Fitting a Helical Minibinder to an SRPBCC Family Protein

A site that mixes oily and charged side chains poses a double problem: a binder must cover the first kind without stranding the second away from water. The target here, an SRPBCC family protein from an Acidimicrobiales bacterium, presents such a site, with methionines and phenylalanines lying near arginine, lysine and aspartate.

Target sequence: MPDQIVVERSQHISAAPADVFAHVVDLTKWGQWSPWDSKDPNMQKTFTGDAGTVGSGYSWVGNRNVGEGRMTITDVDAPNRVTIDLEFLKPFKDHSVSELSVAQSGDGSQVTWKMITENTLMKKFMGIFKSLDKMVGPDFEKGLAGLKRITEA

Starting minibinder, 91 residues: SKYPKKMKKLLKSYAKEIKKFIKKIEKELKKSGDEGESEELENDLEALNVVLIEVEEDYKAIEKGEPPEPGMFFMIFLLGFAEKQLAKKKQ

Every structure and outcome described here is computed, and none has been confirmed by experiment.

At the start, the binder's first helix lies against target Leu121, Phe125 and Met126. Its second runs from target Met122 past Phe92 to Arg64, and its third covers target Ile128 and Met135 among others. Each round alters the running best, initially this design.

Round 1 combines Phe21Thr and Val51Leu. Binder Phe21, in the first helix, rests on target Leu121 and Phe125, while Val51, in the second, grazes target Phe92. If both substitutions are introduced, binding is predicted to improve, and they are carried forward. Thr21 meets target Phe125 and Met126, and Leu51 still only grazes Phe92. Binder Lys24 and Ile25 now reach target Phe125, and binder Glu28 reaches target Leu121. Removing the bulky ring may let the helix settle closer, though neither substitution is tested alone.

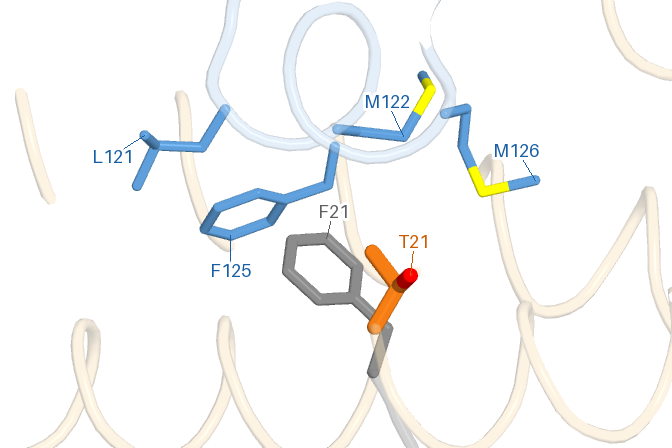
Phe21Thr beside target Leu121, Met122, Phe125 and Met126, with the old side chain gray, the new one orange and target residues blue. Dashes in these pictures mark polar contacts in a single prediction; the text counts only contacts that most of the models share.

Round 2 makes Ile76Met and Leu79Ile in the third helix. Binder Ile76 nestles among target Ile128, Ser131, Leu132 and Met135, with a backbone hydrogen bond to Ser131, and binder Leu79 also touches Met135. The predicted outcome is a large loss of affinity, so the running best stands. The variant cannot be placed reliably on the target. Both substitutions preserve nonpolar character, which suggests that shape matters at one or both positions.

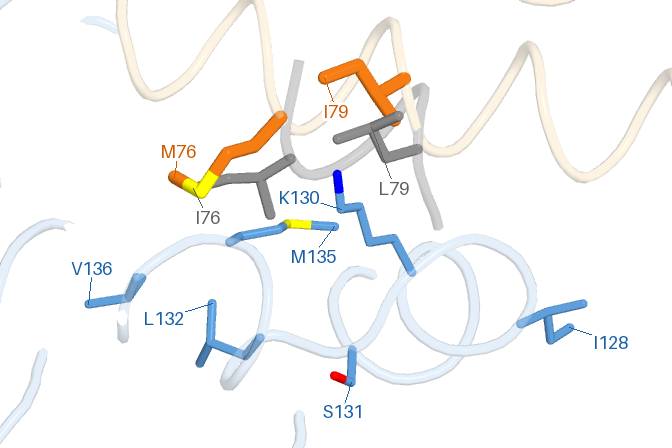
Ile76Met and Leu79Ile with target Ile128, Ser131, Leu132 and Met135.

Round 3 pairs Leu41His in the second helix with Phe73Met in the third. Leu41 touches target Leu121, and Phe73 touches target Val66, Phe88 and Pro91. In the modelled complex the pair enhances affinity, and it joins the running best. His41 stays on Leu121, while Met73 lies on target Pro91 and Phe92. Binder Leu51 now engages Phe92 and binder Asp58 forms a salt bridge with target Arg64, although binder Met72 loses its backbone hydrogen bond to target Asn65. Flexible methionine may follow the target loop better than a rigid ring, but the credit belongs to the pair.

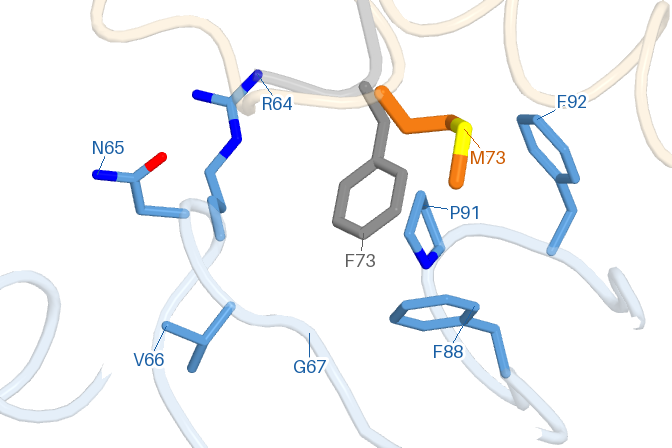
Phe73Met with target Val66, Phe88, Pro91 and Phe92.

Round 4 introduces Ala47Asp and Glu69Leu. Ala47, in the second helix, sits against target Phe92 and Met122, and the backbone of loop residue Glu69 hydrogen bonds to target Arg64. With these substitutions, the binder is expected to hold the target far less firmly, and neither is kept. No dependable complex emerges. One plausible cause is the cost of stripping water from a carboxylate between two nonpolar side chains.

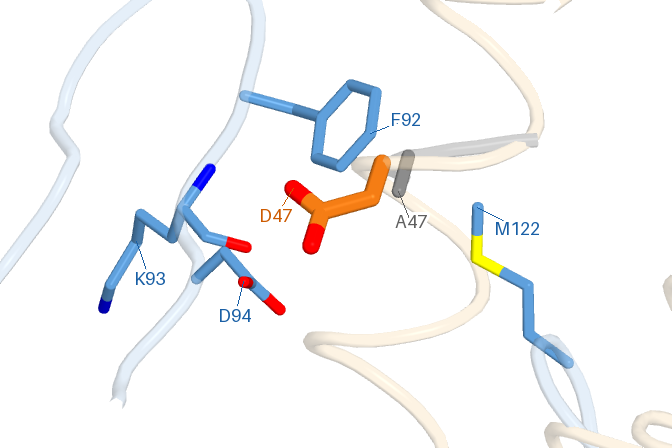
Ala47Asp, overlaid on the earlier design's pose, with target Phe92, Lys93, Asp94 and Met122.

Round 5 makes the single substitution Gly80Ala in the third helix, where glycine only brushes target Met126, Gly127 and Ser131. Set against the running best, the variant shows superior predicted binding and replaces it. The new methyl group rests on target Ile128. It probably fills a small gap, and alanine's greater preference for helices may also help.

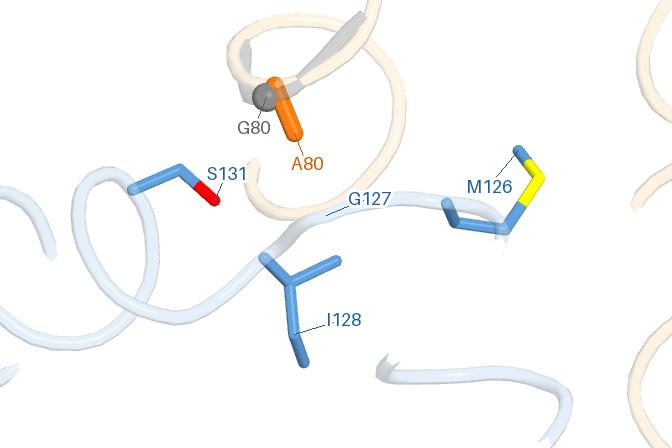
Gly80Ala with target Met126, Gly127, Ile128 and Ser131.

Round 6 combines Glu39Lys in the second helix with Gln85Glu in the third. Neither original residue has a lasting contact with the target. If both are introduced, binding is predicted to weaken sharply, so they are dropped. The binder's placement becomes uncertain, and the contacts do not explain why.

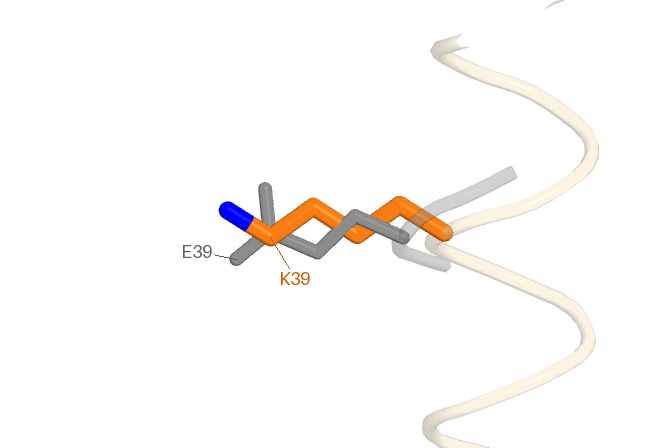
Glu39Lys, with no target residue near enough to be drawn.

Round 7 tries Thr21Trp and Ala80Tyr. Thr21 lies on target Phe125 and Met126, and Ala80 on target Ile128. The predicted outcome is a severe loss of affinity, and the running best is unchanged. No trustworthy arrangement is found for the two proteins. Either large ring could prop the helices away from a surface that the small residues approach closely.

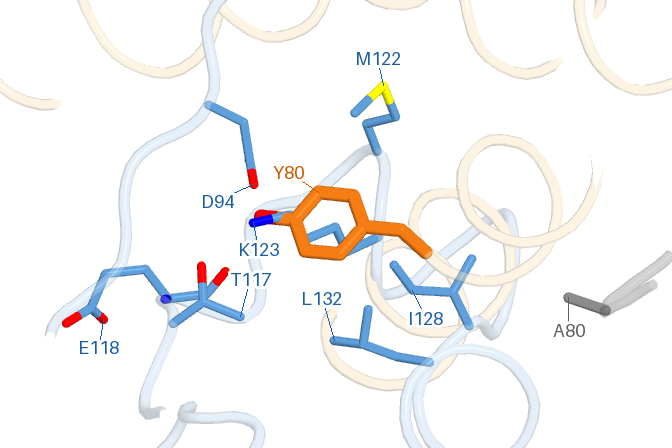
Ala80Tyr, overlaid on the earlier design's pose, with target Met122, Lys123, Ile128 and Leu132.

Round 8 makes Lys20Glu and Glu69Ala. Lys20, in the first helix, has no regular partner on the target, and Glu69 by now only skims target Arg64. In the modelled complex the pair is roughly neutral for affinity and is not adopted. Ala69 makes a backbone hydrogen bond to Arg64, while binder Leu48 loses touch with target Met126. A backbone bond needs no glutamate side chain, which may explain the tolerance.

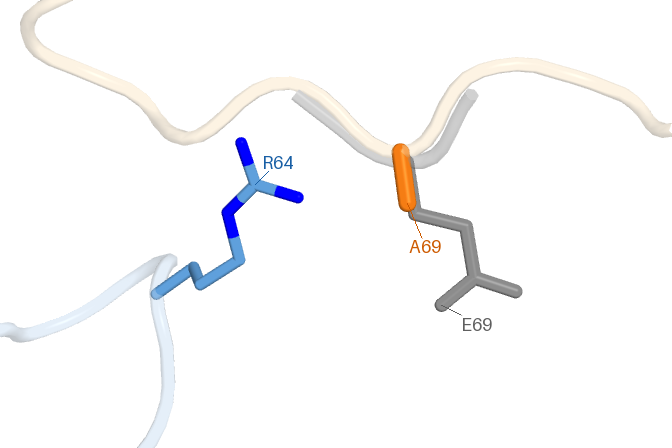
Glu69Ala with target Arg64.

Round 9 pairs Lys24Tyr with Phe77Met. Lys24, in the first helix, leans on target Phe125, and Phe77, in the third, spans target Phe92, Met122, Met126 and Ile128. With this pair, the binder is predicted to grip much less firmly, and the variant is discarded. Tyr24 finds no stable contact, and Met77 keeps the other partners but misses Phe92. Binder Ile25, Met72 and Met73 also lose target Phe125, Met135 and Phe88, respectively. The ring at position 77 may be needed to bridge the target's loop and helices, although Tyr24 could share the blame.

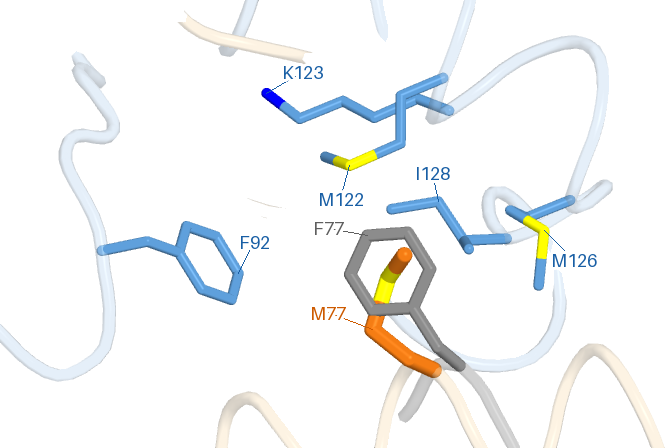
Phe77Met with target Phe92, Met122, Met126 and Ile128.

Round 10 introduces Ala47Tyr and Met73Gln. Ala47 touches target Phe92 and Met122, and Met73 now covers target Phe88, Pro91, Phe92 and Asp94. Compared with the running best, the variant is far inferior in computed binding and is set aside. Tyr47 adds a contact with Asp94, but Gln73 retains only Phe92. Binder Val50 parts from target Pro91, and binder Phe77 from target Phe92. A polar amide probably suits this patch poorly, and the tyrosine may displace its neighbors.

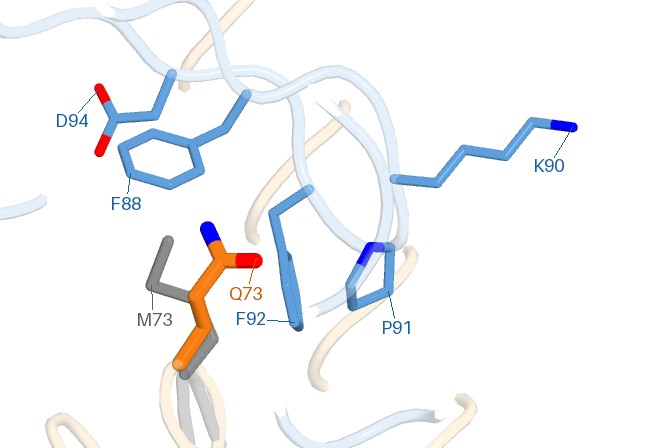
Met73Gln with target Phe88, Pro91, Phe92 and Asp94.

Round 11 combines Lys8Met with Glu69Ala. Lys8, in the first helix, makes no persistent target contact, and Glu69 lightly touches target Arg64. If these substitutions are made, binding is expected to weaken, so neither is retained. Ala69 again bonds to Arg64 through its backbone, and binder Met73 loses target Phe88. The contrast with round 8 points to the accompanying substitutions, but neither contacts the target steadily, leaving the mechanism unclear.

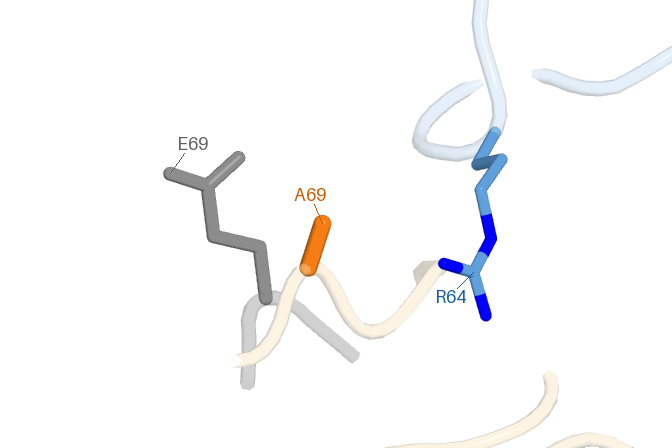
Glu69Ala beside target Arg64.

Round 12 tests Leu79Glu alone. The leucine lies along target Ser131, Lys134 and Met135. The predicted outcome is a large drop in affinity, and leucine stays. The variant has no reliable docking position. Although glutamate might in principle pair with Lys134, losing the nonpolar cover over Met135 probably costs more.

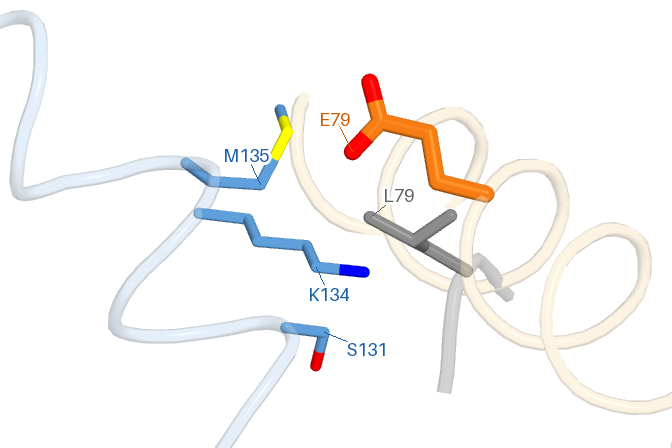
Leu79Glu, overlaid on the earlier design's pose, with target Ser131, Lys134 and Met135.

Round 13 makes Glu54Met and Phe77Met. Glu54, in the second helix, forms a salt bridge with target Arg64, and Phe77 sits among target Phe92, Met122, Met126 and Ile128. For the modelled complex this change strongly reduces affinity, and it is rejected. The new contacts cannot be assigned with confidence. A charge pair and an aromatic ring disappear together, and either loss could be responsible.

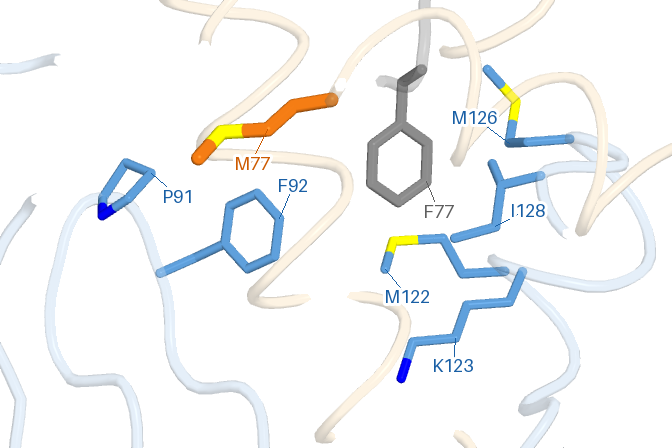
Phe77Met, overlaid on the earlier design's pose, with target Phe92, Met122, Met126 and Ile128.

Round 14 pairs Phe77Arg with Glu83Asn, both in the third helix. Phe77 occupies the same nonpolar cluster, and Glu83 makes a salt bridge with target Lys134. With these substitutions, the binder's predicted hold is far weaker, and the running best remains. No credible bound structure results. Burying arginine's charge is likely to be costly, and the shorter, neutral asparagine cannot preserve the salt bridge.

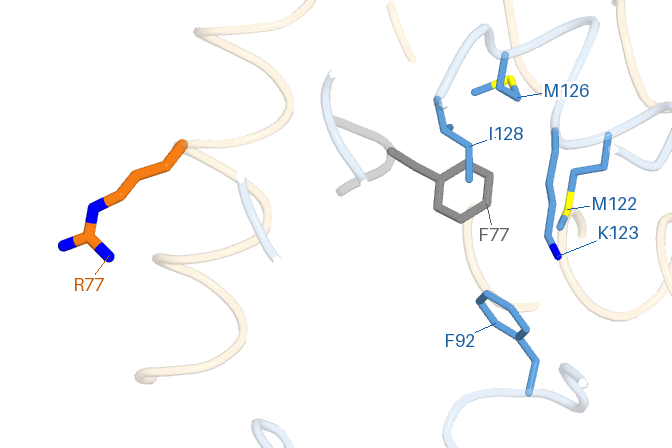
Phe77Arg, overlaid on the earlier design's pose, with target Phe92, Met122, Met126 and Ile128.

Round 15 introduces Gly71Thr and Leu79Phe. Gly71, in the loop before the third helix, just reaches target Arg64, while Leu79 contacts target Ser131, Lys134 and Met135. Beside the running best, the variant's predicted binding is greatly inferior, and it is not kept. Its position on the target is unresolved. Threonine may strain the loop, or phenylalanine may fit poorly in leucine's place.

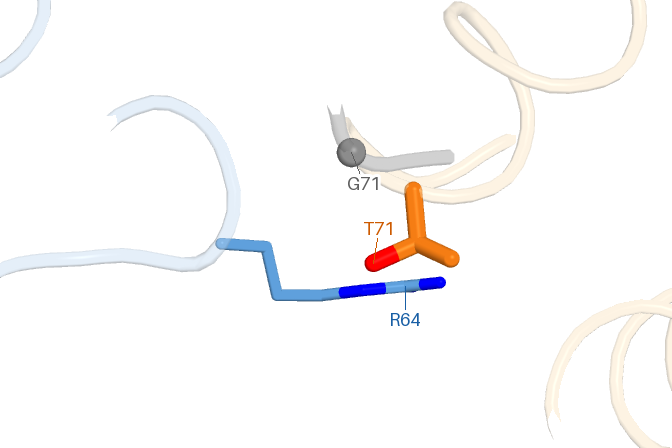
Gly71Thr, overlaid on the earlier design's pose, with target Arg64.

Round 16 makes Gly71Ala alone, at the same glycine on the fringe of target Arg64. If this methyl group is added, binding is predicted to weaken greatly, so glycine stays. Again no convincing complex forms. Because the original contact is so slight, the likely cause lies in the backbone: glycine allows turns that both alanine and threonine resist.

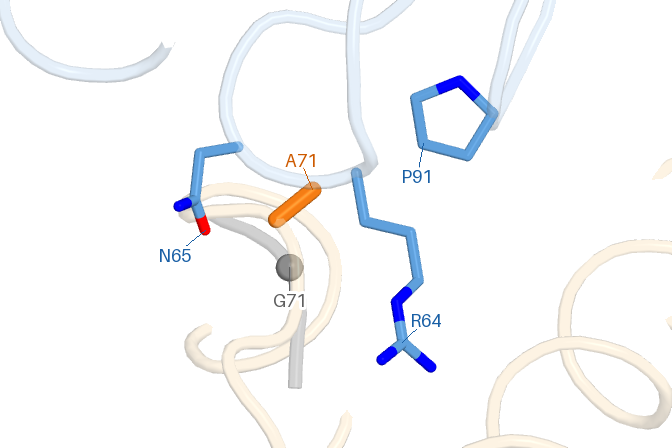
Gly71Ala with target Arg64, Asn65 and Pro91.

Round 17 tries His41Tyr in the second helix, where histidine rests on target Leu121. The predicted outcome is essentially no change in affinity, and histidine is retained. Tyr41 touches the same leucine, suggesting that either ring supplies enough surface.

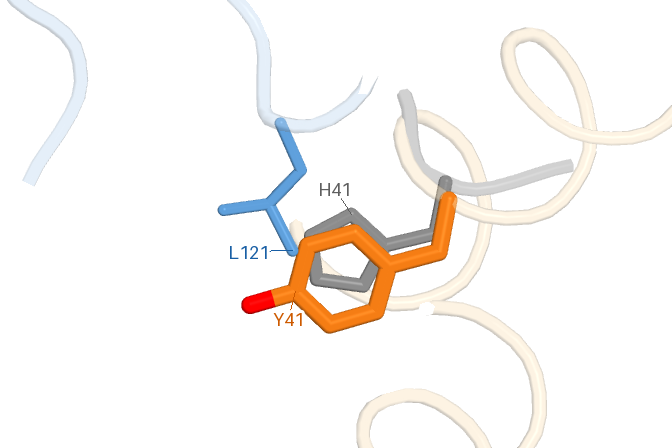
His41Tyr with target Leu121.

The best design overall comes from round 5 and carries Phe21Thr, Leu41His, Val51Leu, Phe73Met and Gly80Ala. Its predicted binding is far better than that of the starting design, and its interface is modelled with confidence.

Final sequence: SKYPKKMKKLLKSYAKEIKKTIKKIEKELKKSGDEGESEEHENDLEALNVLLIEVEEDYKAIEKGEPPEPGMMFMIFLLAFAEKQLAKKKQ

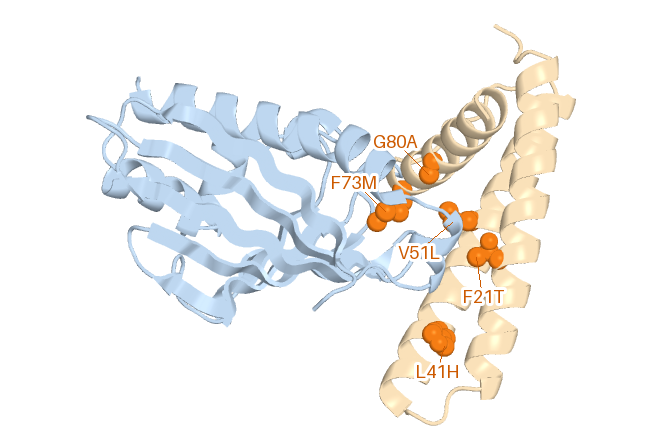
The whole final complex, with the target pale blue, the binder pale orange and side chains that differ from the start as orange spheres.

The predictions favor a closely fitted nonpolar core on the binder's third helix. Aromatic Phe77 spans target Phe92, Met122, Met126 and Ile128, while binder Met72, Ile76 and Leu79 surround target Met135, and flexible Met73 follows target Pro91 and Phe92. Small binder residues appear to allow close approach, namely Thr21, Ala47 and Ala80, though only the last has its benefit isolated. Binder position 41 accepts histidine or tyrosine against target Leu121. Around this core, the favored design keeps acidic Glu54 and Glu83 opposite target Arg64 and Lys134, and binder Asp44 hydrogen bonds to target Thr120 and the adjoining backbone.

The clearest things to avoid, by these predictions, are glutamate at binder position 79 and the loss of glycine at 71. Paired substitutions also argue, less directly, against large rings at 21, 47 and 80, charged or polar groups at 47, 73 and 77, and reshaping Ile76, Phe77 or Leu79 even with another nonpolar side chain.